# Design review: a nanobody against a Bacillaceae SCP2 domain-containing protein

The starting design was a 125-residue nanobody set against a largely helical face of an SCP2 domain-containing protein from Bacillaceae. All structures and binding effects here were computed rather than measured, and may be mistaken.

Target sequence: MREYLEKVVDQCETRYHLQLLFPDTPFVLHFQCGTSGHSLSISNKGCNVLPDPHPDPNLTITAGDVRRLIALLEGNERLTSLVDKKEIEVRGGYRHLLFAESVLWLTRFHMVEPVSV

Starting nanobody: QVQLQESGGGLVQAGGSLRLSCTTSGFTFSDAAASWFRQAPGEEREFVGAINTSGSKTYYADSVKGRFTISRDNAKNTFYLQMNSLKTEDTAVYYCAAFTLRDYYLSYGGGPPYWGQGTQVTVSS

Modelled complex:
């Protein structure tokens, strides 16, 4: 799990145009599978996997099968697609869900390079 | 429908100043970042600078650093480019482009920045 999150961090740190769209106050995204949990922090000051799970994330993504979280993080599945299939659950606001989906999709490692503005 | 309109261009002597405006409509302004570009005749479009969604961070091409300042006014849905110490080399059509994360996602990262029609800046010696 953590190694896939670190790949998302690497993409967030190298894609300059995405950083223009990241918030000043960190957006915290938590991934949970069973007793295992990891939190990702996203802001215009930097992105990282937190050393400990955050107690109050903006969005929580929960799966019974870790392979569904891996498919999401690898960019093989969209967040809303997995929610619609009931393969994962999400807790948080809809605006936060859309932010998370956009970031996770745009940071997938096999994506065509985004158009510069 | 998303629209961007540049204004404030014109003729100015070298060493002078101009302020360009980019007025926007058709998207949530607070979600948008913007970039300024310029294009001289026969040349490729050149990056000038950018501003993030909150306005807390700005970025500039080396050729304009210290002379140009990008800002935004959320009450007026407008981005600005303040150009000081203008040089004849700054003569170009200036374009503003704007984009939001969600629009960028919906285009699979290949979607349009929204572009204005441009405003001419001419710097005479």
């Amino acid at each position: 799990m953590r190694e896939y999150l670190e790949k998302v961090v690497d993409q967030c740190e190298t894609r300059y145009h995405l950083q223009l769209l990241f918030p000043d106050t960190p957006f915290v995204l938590h991934f949970q599978c069973g007793t295992s949990g990891h939190s990702l922090s996203i802001s215009n000051k930097g992105c990282n996997v937190l050393p400990d799970p955050h107690p109050d994330p903006n969005l929580t993504i929960t799966a019974g099968d870790v392979r569904r979280l891996i498919a999401l993080l690898e960019g093989n599945e969209r967040l809303t697609s997995l929610v619609d299939k009931k393969e994962i659950e999400v807790r948080g606001g809809y605006r936060h869900l859309l932010f998370a989906e956009s970031v996770l999709w745009l940071t997938r490692f096999h994506m065509v390079e985004p158009v510069s503005v | 429908q998303v629209q961007l309109q540049e204004s404030g261009g014109g003729l100015v002597q070298a060493g002078g100043s101009l302020r360009l405006s980019c007025t926007t409509s058709g998207f949530t302004f607070s979600d948008a970042a913007a970039s300024w570009f310029r294009q001289a005749p026969g040349e490729e479009r050149e990056f000038v600078g950018a501003i993030n969604t909150s306005g807390s961070k700005t970025y500039y091409a080396d050729s304009v650093k210290g002379r140009f300042t990008i800002s935004r006014d959320n009450a007026k849905n407008t981005f600005y480019l303040q150009m000081n110490s203008l040089k004849t080399e700054d003569t170009a059509v200036y374009y503003c482009a704007a984009f939001t994360l969600r629009d960028y996602y919906l285009s699979y990262g290949g979607g349009p920045p929204y572009w204005g029609q441009g405003t001419q800046v001419t710097v005479s010696s």

Numbering is sequential along each chain, not by an antibody scheme. The binder's Ala33, Ala50, Asn52, Tyr59 and Phe99 surrounded target Leu20. Nearby, Ser54 and Ser56 in CDR2 hydrogen-bonded to target Asp24, and Asp31 in CDR1 formed a salt bridge with target Arg95. CDR3 laid Leu101, Arg102, Tyr104 and Tyr105 across the target's helices.

## 1. R102A and Y108F

The mutations assessed first were R102A and Y108F: predicted binding worsened. Binder Arg102 had formed a salt bridge with target Glu101 and a hydrogen bond with target Ser102, and alanine kept neither. That loss probably outweighed the new packing of Phe108 against target Met111. The starting design remained the parent sequence.

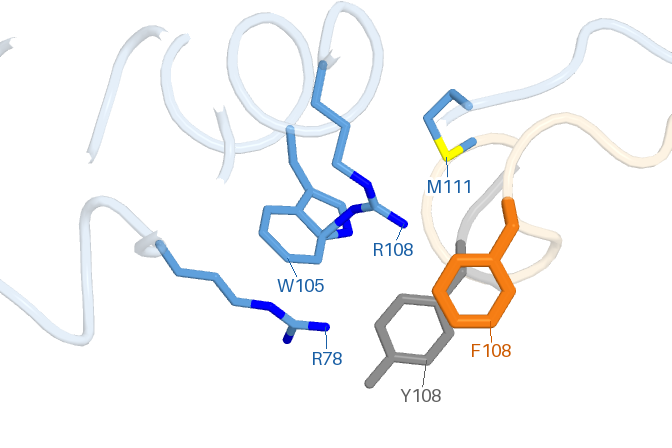
Y108F near target Arg78, Trp105 and Met111, with the old side chain gray, the new one orange and target residues blue. These views use one predicted model apiece and draw its polar contacts as dashes; a bond that most other predictions lack is treated as absent in the text.

## 2. S54H, K57H and L101W

With S54H, K57H and L101W in place, the binder was predicted to fall far short of the parent sequence. The complex could not be modelled reliably, leaving the new contacts unknown. Binder Leu101 had nestled among target Leu21, Phe99 and Ser102, where tryptophan may not have fitted.

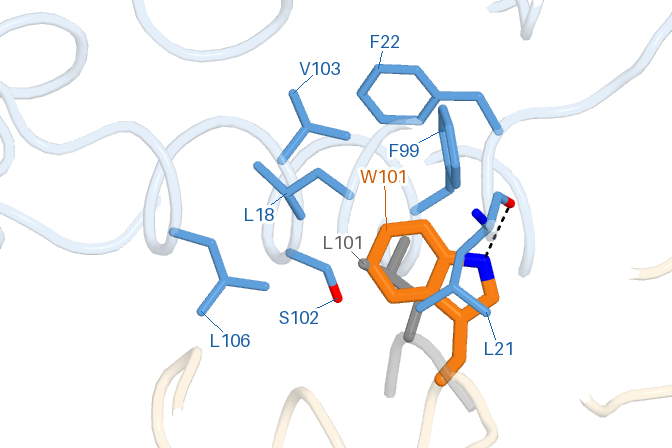
L101W among target Leu21, Phe99 and Ser102.

## 3. T100L and P113Y

Were the binder to take on T100L and P113Y, the predicted result would be weaker binding. Position 100 only grazed target Leu21 with either side chain, while Tyr113 gained a hydrogen bond to target His17. These contacts did not explain the decline.

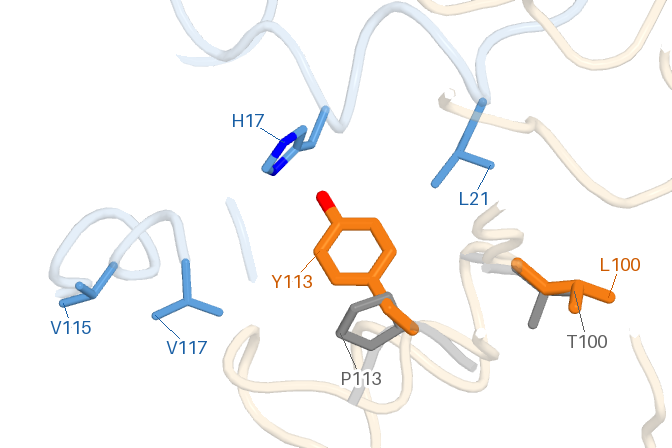
P113Y and T100L near target His17 and Leu21.

## 4. Y108I, G109Y and G110W

When Y108I, G109Y and G110W were made, computed binding went down. Binder Trp110 reached target Arg15, His17, Leu106 and Pro114, but positions 108 and 109 lost their light contacts. Replacing two flexible glycines with aromatic residues may have strained CDR3.

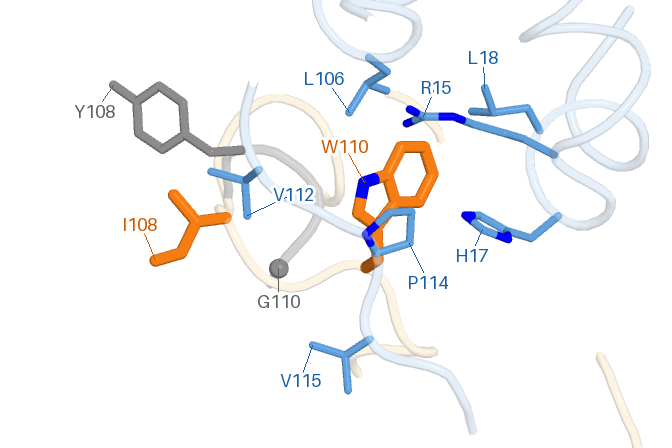
G110W and Y108I near target Arg15, His17, Leu106 and Pro114.

## 5. F99Y, Y108M and G110E

Here the mutations were F99Y, Y108M and G110E: predicted binding improved. Binder Phe99 had packed against target Leu20 and Leu21, whereas tyrosine kept only the latter. Position 108 still just brushed the target, Glu110 found no steady partner, and framework Phe37 gained contact with target Ser116. The contacts offered no clear cause. This design became the parent sequence.

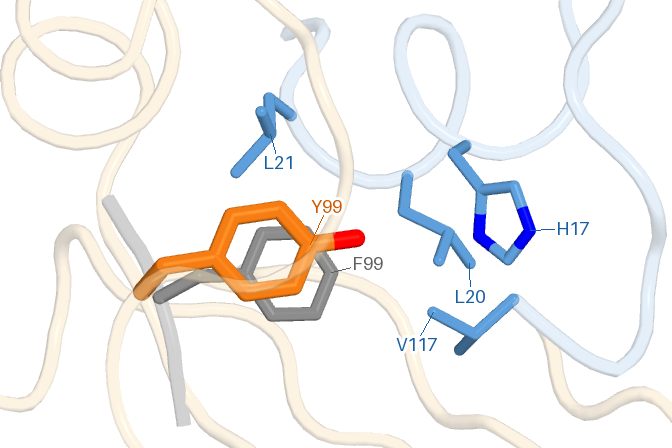
F99Y beside target His17, Leu20 and Leu21.

## 6. K57E and G109Y

With K57E and G109Y in place, the modelled binder underperformed the parent sequence. Position 57 traded its packing and hydrogen bond at target Asn44 for a salt bridge with target Lys45, and Tyr109 settled against target Met111 and Pro114. However, the bridge from binder Asp31 to target Arg95 disappeared, suggesting that the new contacts came at the expense of established ones.

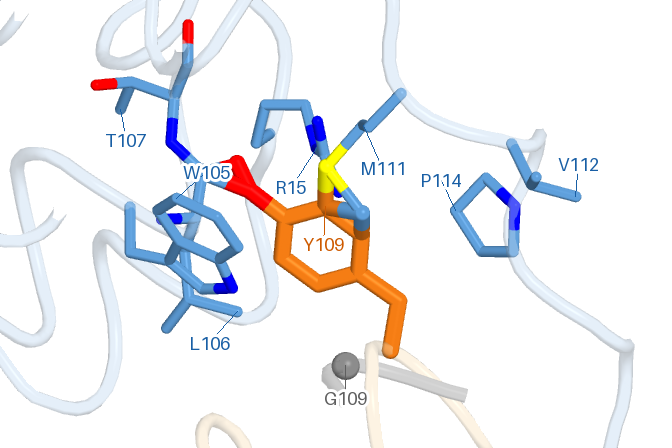
G109Y near target Met111 and Pro114.

## 7. S54M and Y99I

Taking on S54M and Y99I brought a predicted loss of binding. Methionine lay against target Asp24 but lacked the hydroxyl with which serine had hydrogen-bonded to it. Ile99 only skimmed target Leu21, where the tyrosine had packed. Either loss could have contributed.

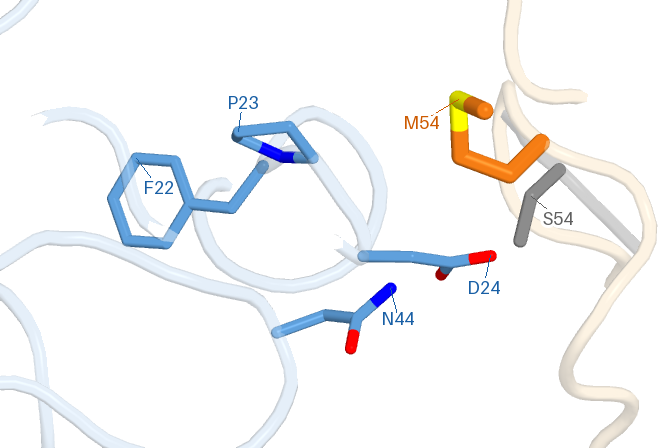
S54M beside target Asp24 and Asn44.

## 8. T53F, Y59E and Y105N

When T53F, Y59E and Y105N were made, predicted binding dropped sharply. Binder Phe53 kept the backbone hydrogen bond to target Leu20, but charged Glu59 no longer covered that leucine. Binder Tyr105 had hydrogen-bonded to target Arg78 and lain across target Glu101, Ser102 and Trp105; asparagine packed only against target Leu106. Both salt bridges also vanished, so the damage appeared widespread.

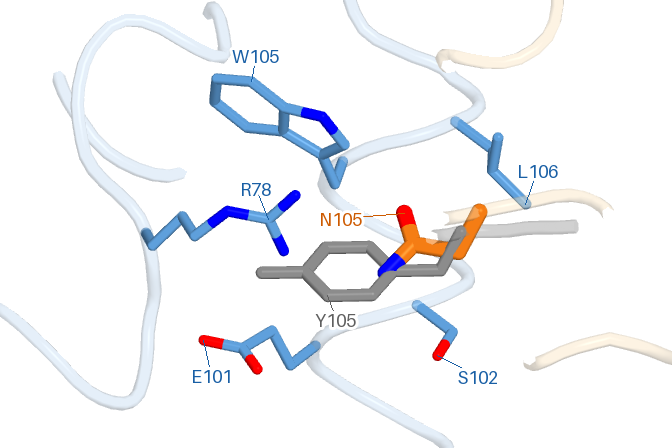
Y105N among target Arg78, Glu101, Trp105 and Leu106.

## 9. S54V, L101Y and R102K

This trial concerned S54V, L101Y and R102K: computed binding worsened greatly. No dependable binding geometry emerged. Valine lacked the hydroxyl that had bonded to target Asp24, tyrosine may have crowded the site around target Phe99, and lysine, though still positive, offered fewer hydrogen-bond donors than arginine.

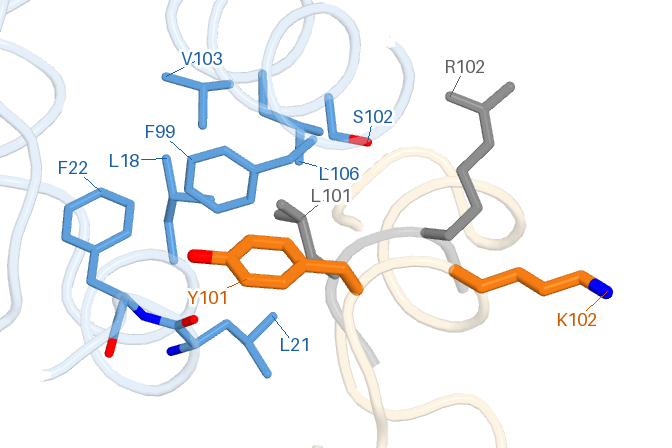
L101Y and R102K near target Leu21, Phe99 and Ser102.

## 10. Y105N and E110W

With Y105N and E110W in place, the binder was predicted to trail the parent sequence by a wide margin. Asn105 made only glancing contacts, and neighbouring Arg102 lost its bonds to target Glu101 and Ser102. New packing of Trp110 against target Val112 did not compensate. The tyrosine ring may have both covered the helix and helped position the arginine.

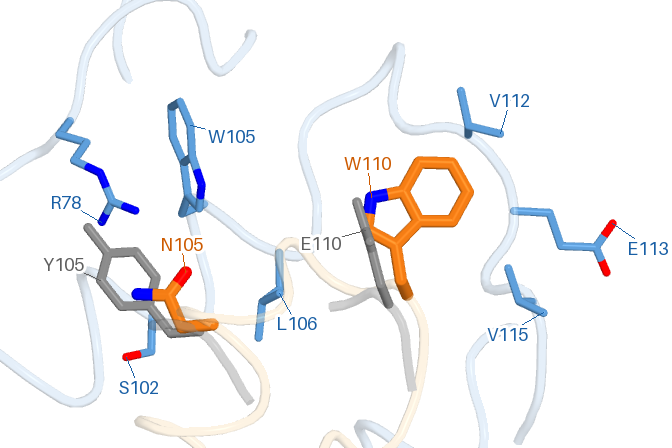
Y105N and E110W near target Arg78, Trp105 and Val112.

## 11. N52S and T53P

Were the binder to adopt N52S and T53P, the expected result would be a loss of binding. Ser52 still packed against target Leu20, but Pro53 lost the backbone hydrogen bond to that residue, plausibly because proline has no amide hydrogen and constrains the loop. Binder Asp31 also lost its salt bridge.

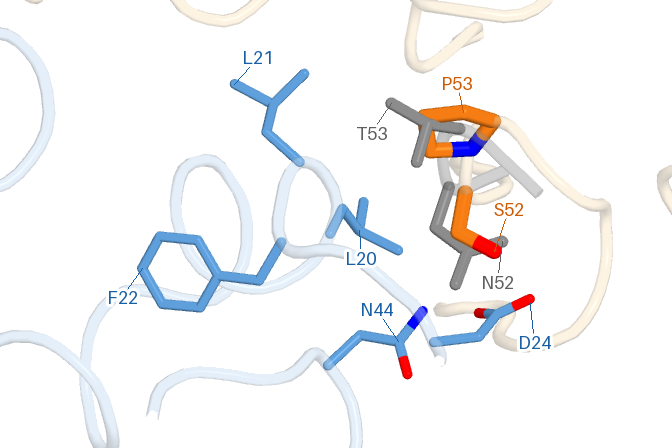
N52S and T53P beside target Leu20 and Leu21.

## 12. E110G and G111E

When E110G and G111E were made, predicted binding went up. The restored Gly110 lightly touched target His17 and Pro114, while Glu111 had no steady partner, and binder Phe37 left target Ser116. The contacts did not account for the gain, though moving the glutamate may have suited the loop's shape. Both mutations were carried forward.

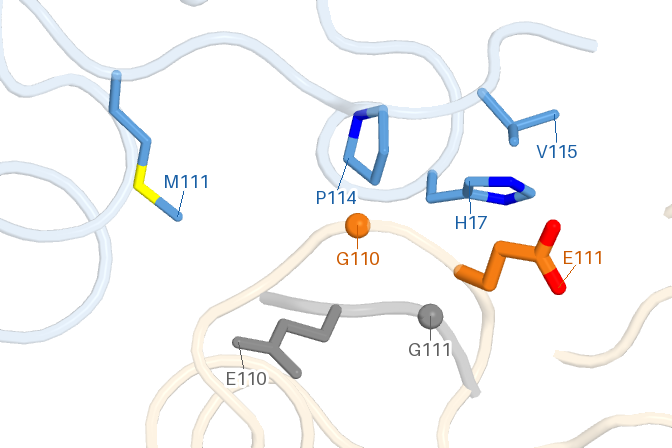
E110G and G111E near target His17 and Pro114.

## 13. T53V and L106Y

The mutations under review were T53V and L106Y: modelled binding improved. Val53 retained the backbone bond to target Leu20 and offered target Leu21 a fully nonpolar neighbour. Tyr106, like the leucine before it, made no lasting contact, but binder Arg102 gained a hydrogen bond to the backbone of target Leu98. Either mutation could have been responsible, and both entered the parent sequence.

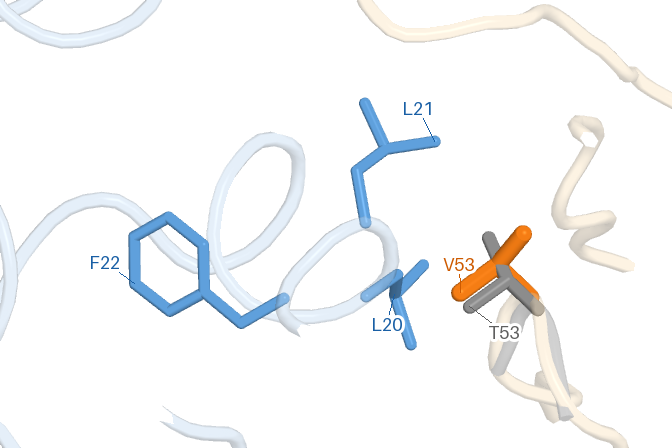
T53V beside target Leu20, Leu21 and Phe22.

## 14. Y99F, Y106D and M108Y

With Y99F, Y106D and M108Y in place, the binder fell far behind the parent sequence in predicted binding. Binder Tyr99 had by now formed a hydrogen bond to the backbone of target His17, and phenylalanine kept only the packing. Asp106 made no steady contact and Tyr108 only faint ones, while Arg102 lost its bond to target Leu98. The two missing hydrogen bonds may have contributed.

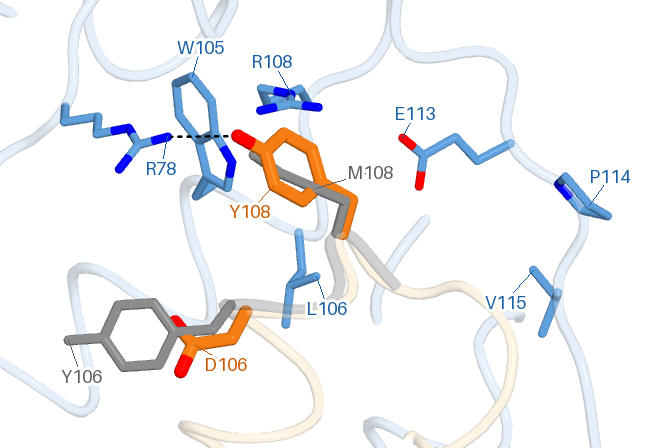
M108Y and Y106D near target Arg78, Trp105 and Arg108.

## 15. L101N, R102E and Y104I

Taking on L101N, R102E and Y104I brought a large predicted loss of binding. The binder could not be placed with confidence. Likely causes included a polar asparagine in a mostly hydrophobic site, a negative charge facing target Glu101, and removal of the ring that had covered target His17, Leu18, Leu21 and Leu106.

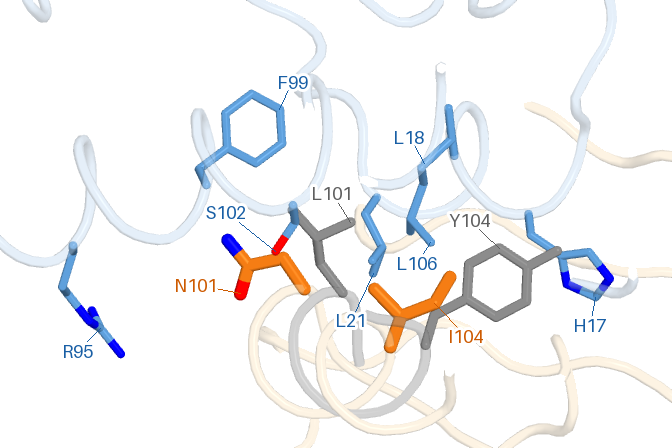
Y104I and L101N among target Leu18, Leu21, Phe99 and Leu106.

## 16. Y105S, Y106I and P112S

When Y105S, Y106I and P112S were made, computed binding fell steeply. Ser105 hydrogen-bonded to target Ser102 and, through the backbone, to target Arg78, but no longer packed against target Glu101 or Trp105. Ile106 only grazed the target, position 112 left target His17, and binder Tyr99 and Arg102 lost their bonds to the target backbone. Hydrogen bonds alone seemed a poor substitute for the ring.

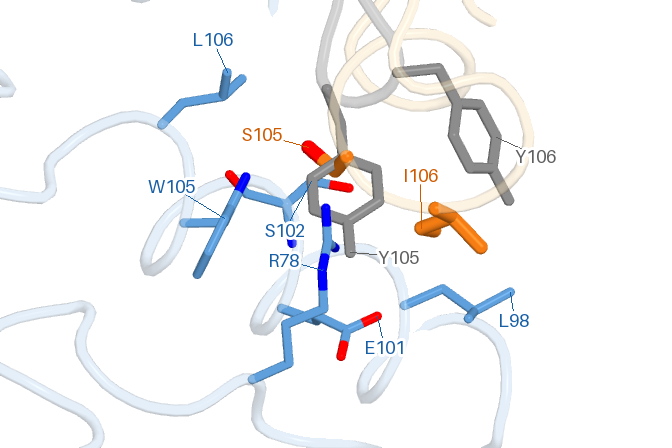
Y105S and Y106I near target Arg78, Glu101, Ser102 and Trp105.

## 17. T100F and Y106M

At issue here were T100F and Y106M: predicted binding worsened markedly. Contacts at the mutated positions stayed faint or absent. Yet binder Tyr99 lost its hydrogen bond to target His17, and Arg102 parted from target Leu98, suggesting an indirect effect through the shape of CDR3.

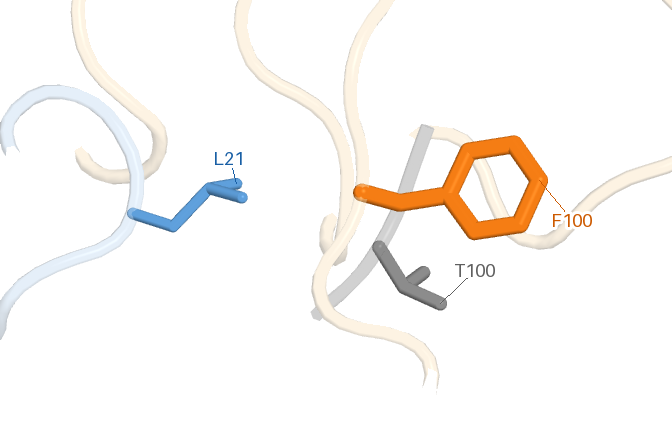
T100F beside target Leu21.

## 18. Y99L, Y105L and M108T

With Y99L, Y105L and M108T in place, the binder was expected to bind far more weakly than the parent sequence. Both leucines still packed, but could not make the tyrosines' hydrogen bonds to target His17 and Arg78. Thr108 lost contact, and binder Arg102 lost its salt bridge. Hydrophobic bulk alone appeared insufficient.

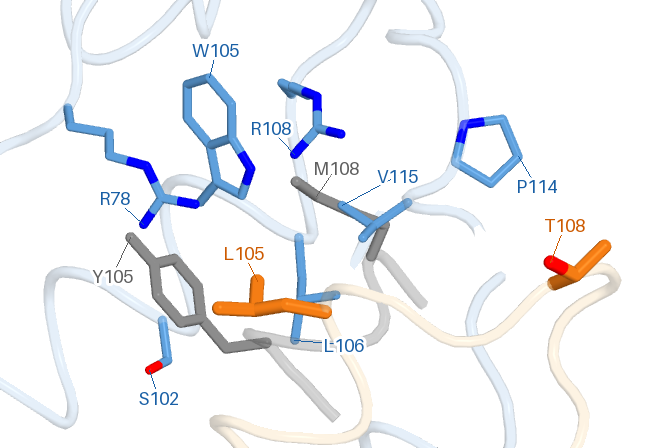
Y105L and M108T near target Arg78, Ser102, Trp105 and Leu106.

## The resulting design

The best design came from trial 13 and was predicted to bind far better than the start. It carried T53V, F99Y, L106Y, Y108M and G111E, and its interface was modelled with confidence.

Final nanobody: QVQLQESGGGLVQAGGSLRLSCTTSGFTFSDAAASWFRQAPGEEREFVGAINVSGSKTYYADSVKGRFTISRDNAKNTFYLQMNSLKTEDTAVYYCAAYTLRDYYYSMGGEPPYWGQGTQVTVSS

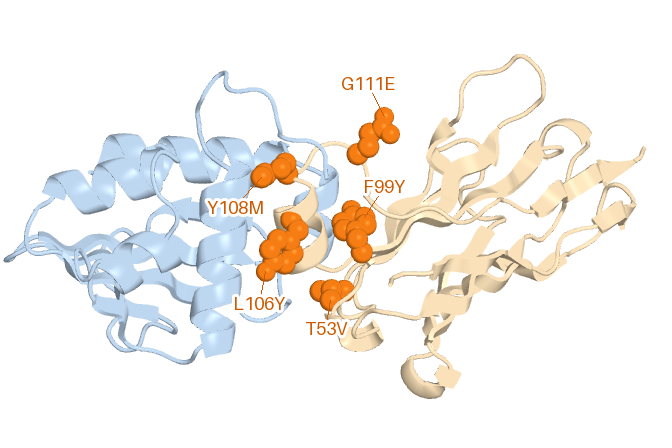
The whole final complex, with the target pale blue, the binder pale orange and side chains that differ from the start as orange spheres.

## What this target wants from a binder

No mutation was tested alone, so these preferences are inferences. The predictions favored a CDR3 core of aliphatic Leu101 against target Leu21 and Phe99, Arg102 paired with target Glu101, and tyrosines at 99, 104 and 105. All three tyrosines supplied packing, and those at 99 and 105 also hydrogen-bonded to target His17 and Arg78, respectively.

In CDR2, they favored Tyr59 over target Leu20, valine at 53 with its backbone bond intact, small hydroxyl residues facing target Asp24, and Lys57 against target Asn44. In CDR1, Asp31 complemented target Arg95.

The predictions argued most strongly against replacing binder Leu101 or Tyr105, which always accompanied a large loss. So did replacing Tyr106, despite its lack of steady contact. They also disfavored designs with proline at binder position 53, larger residues at 100, or aromatic rings at 109 and 110, where extra peripheral contacts never came with better predicted binding.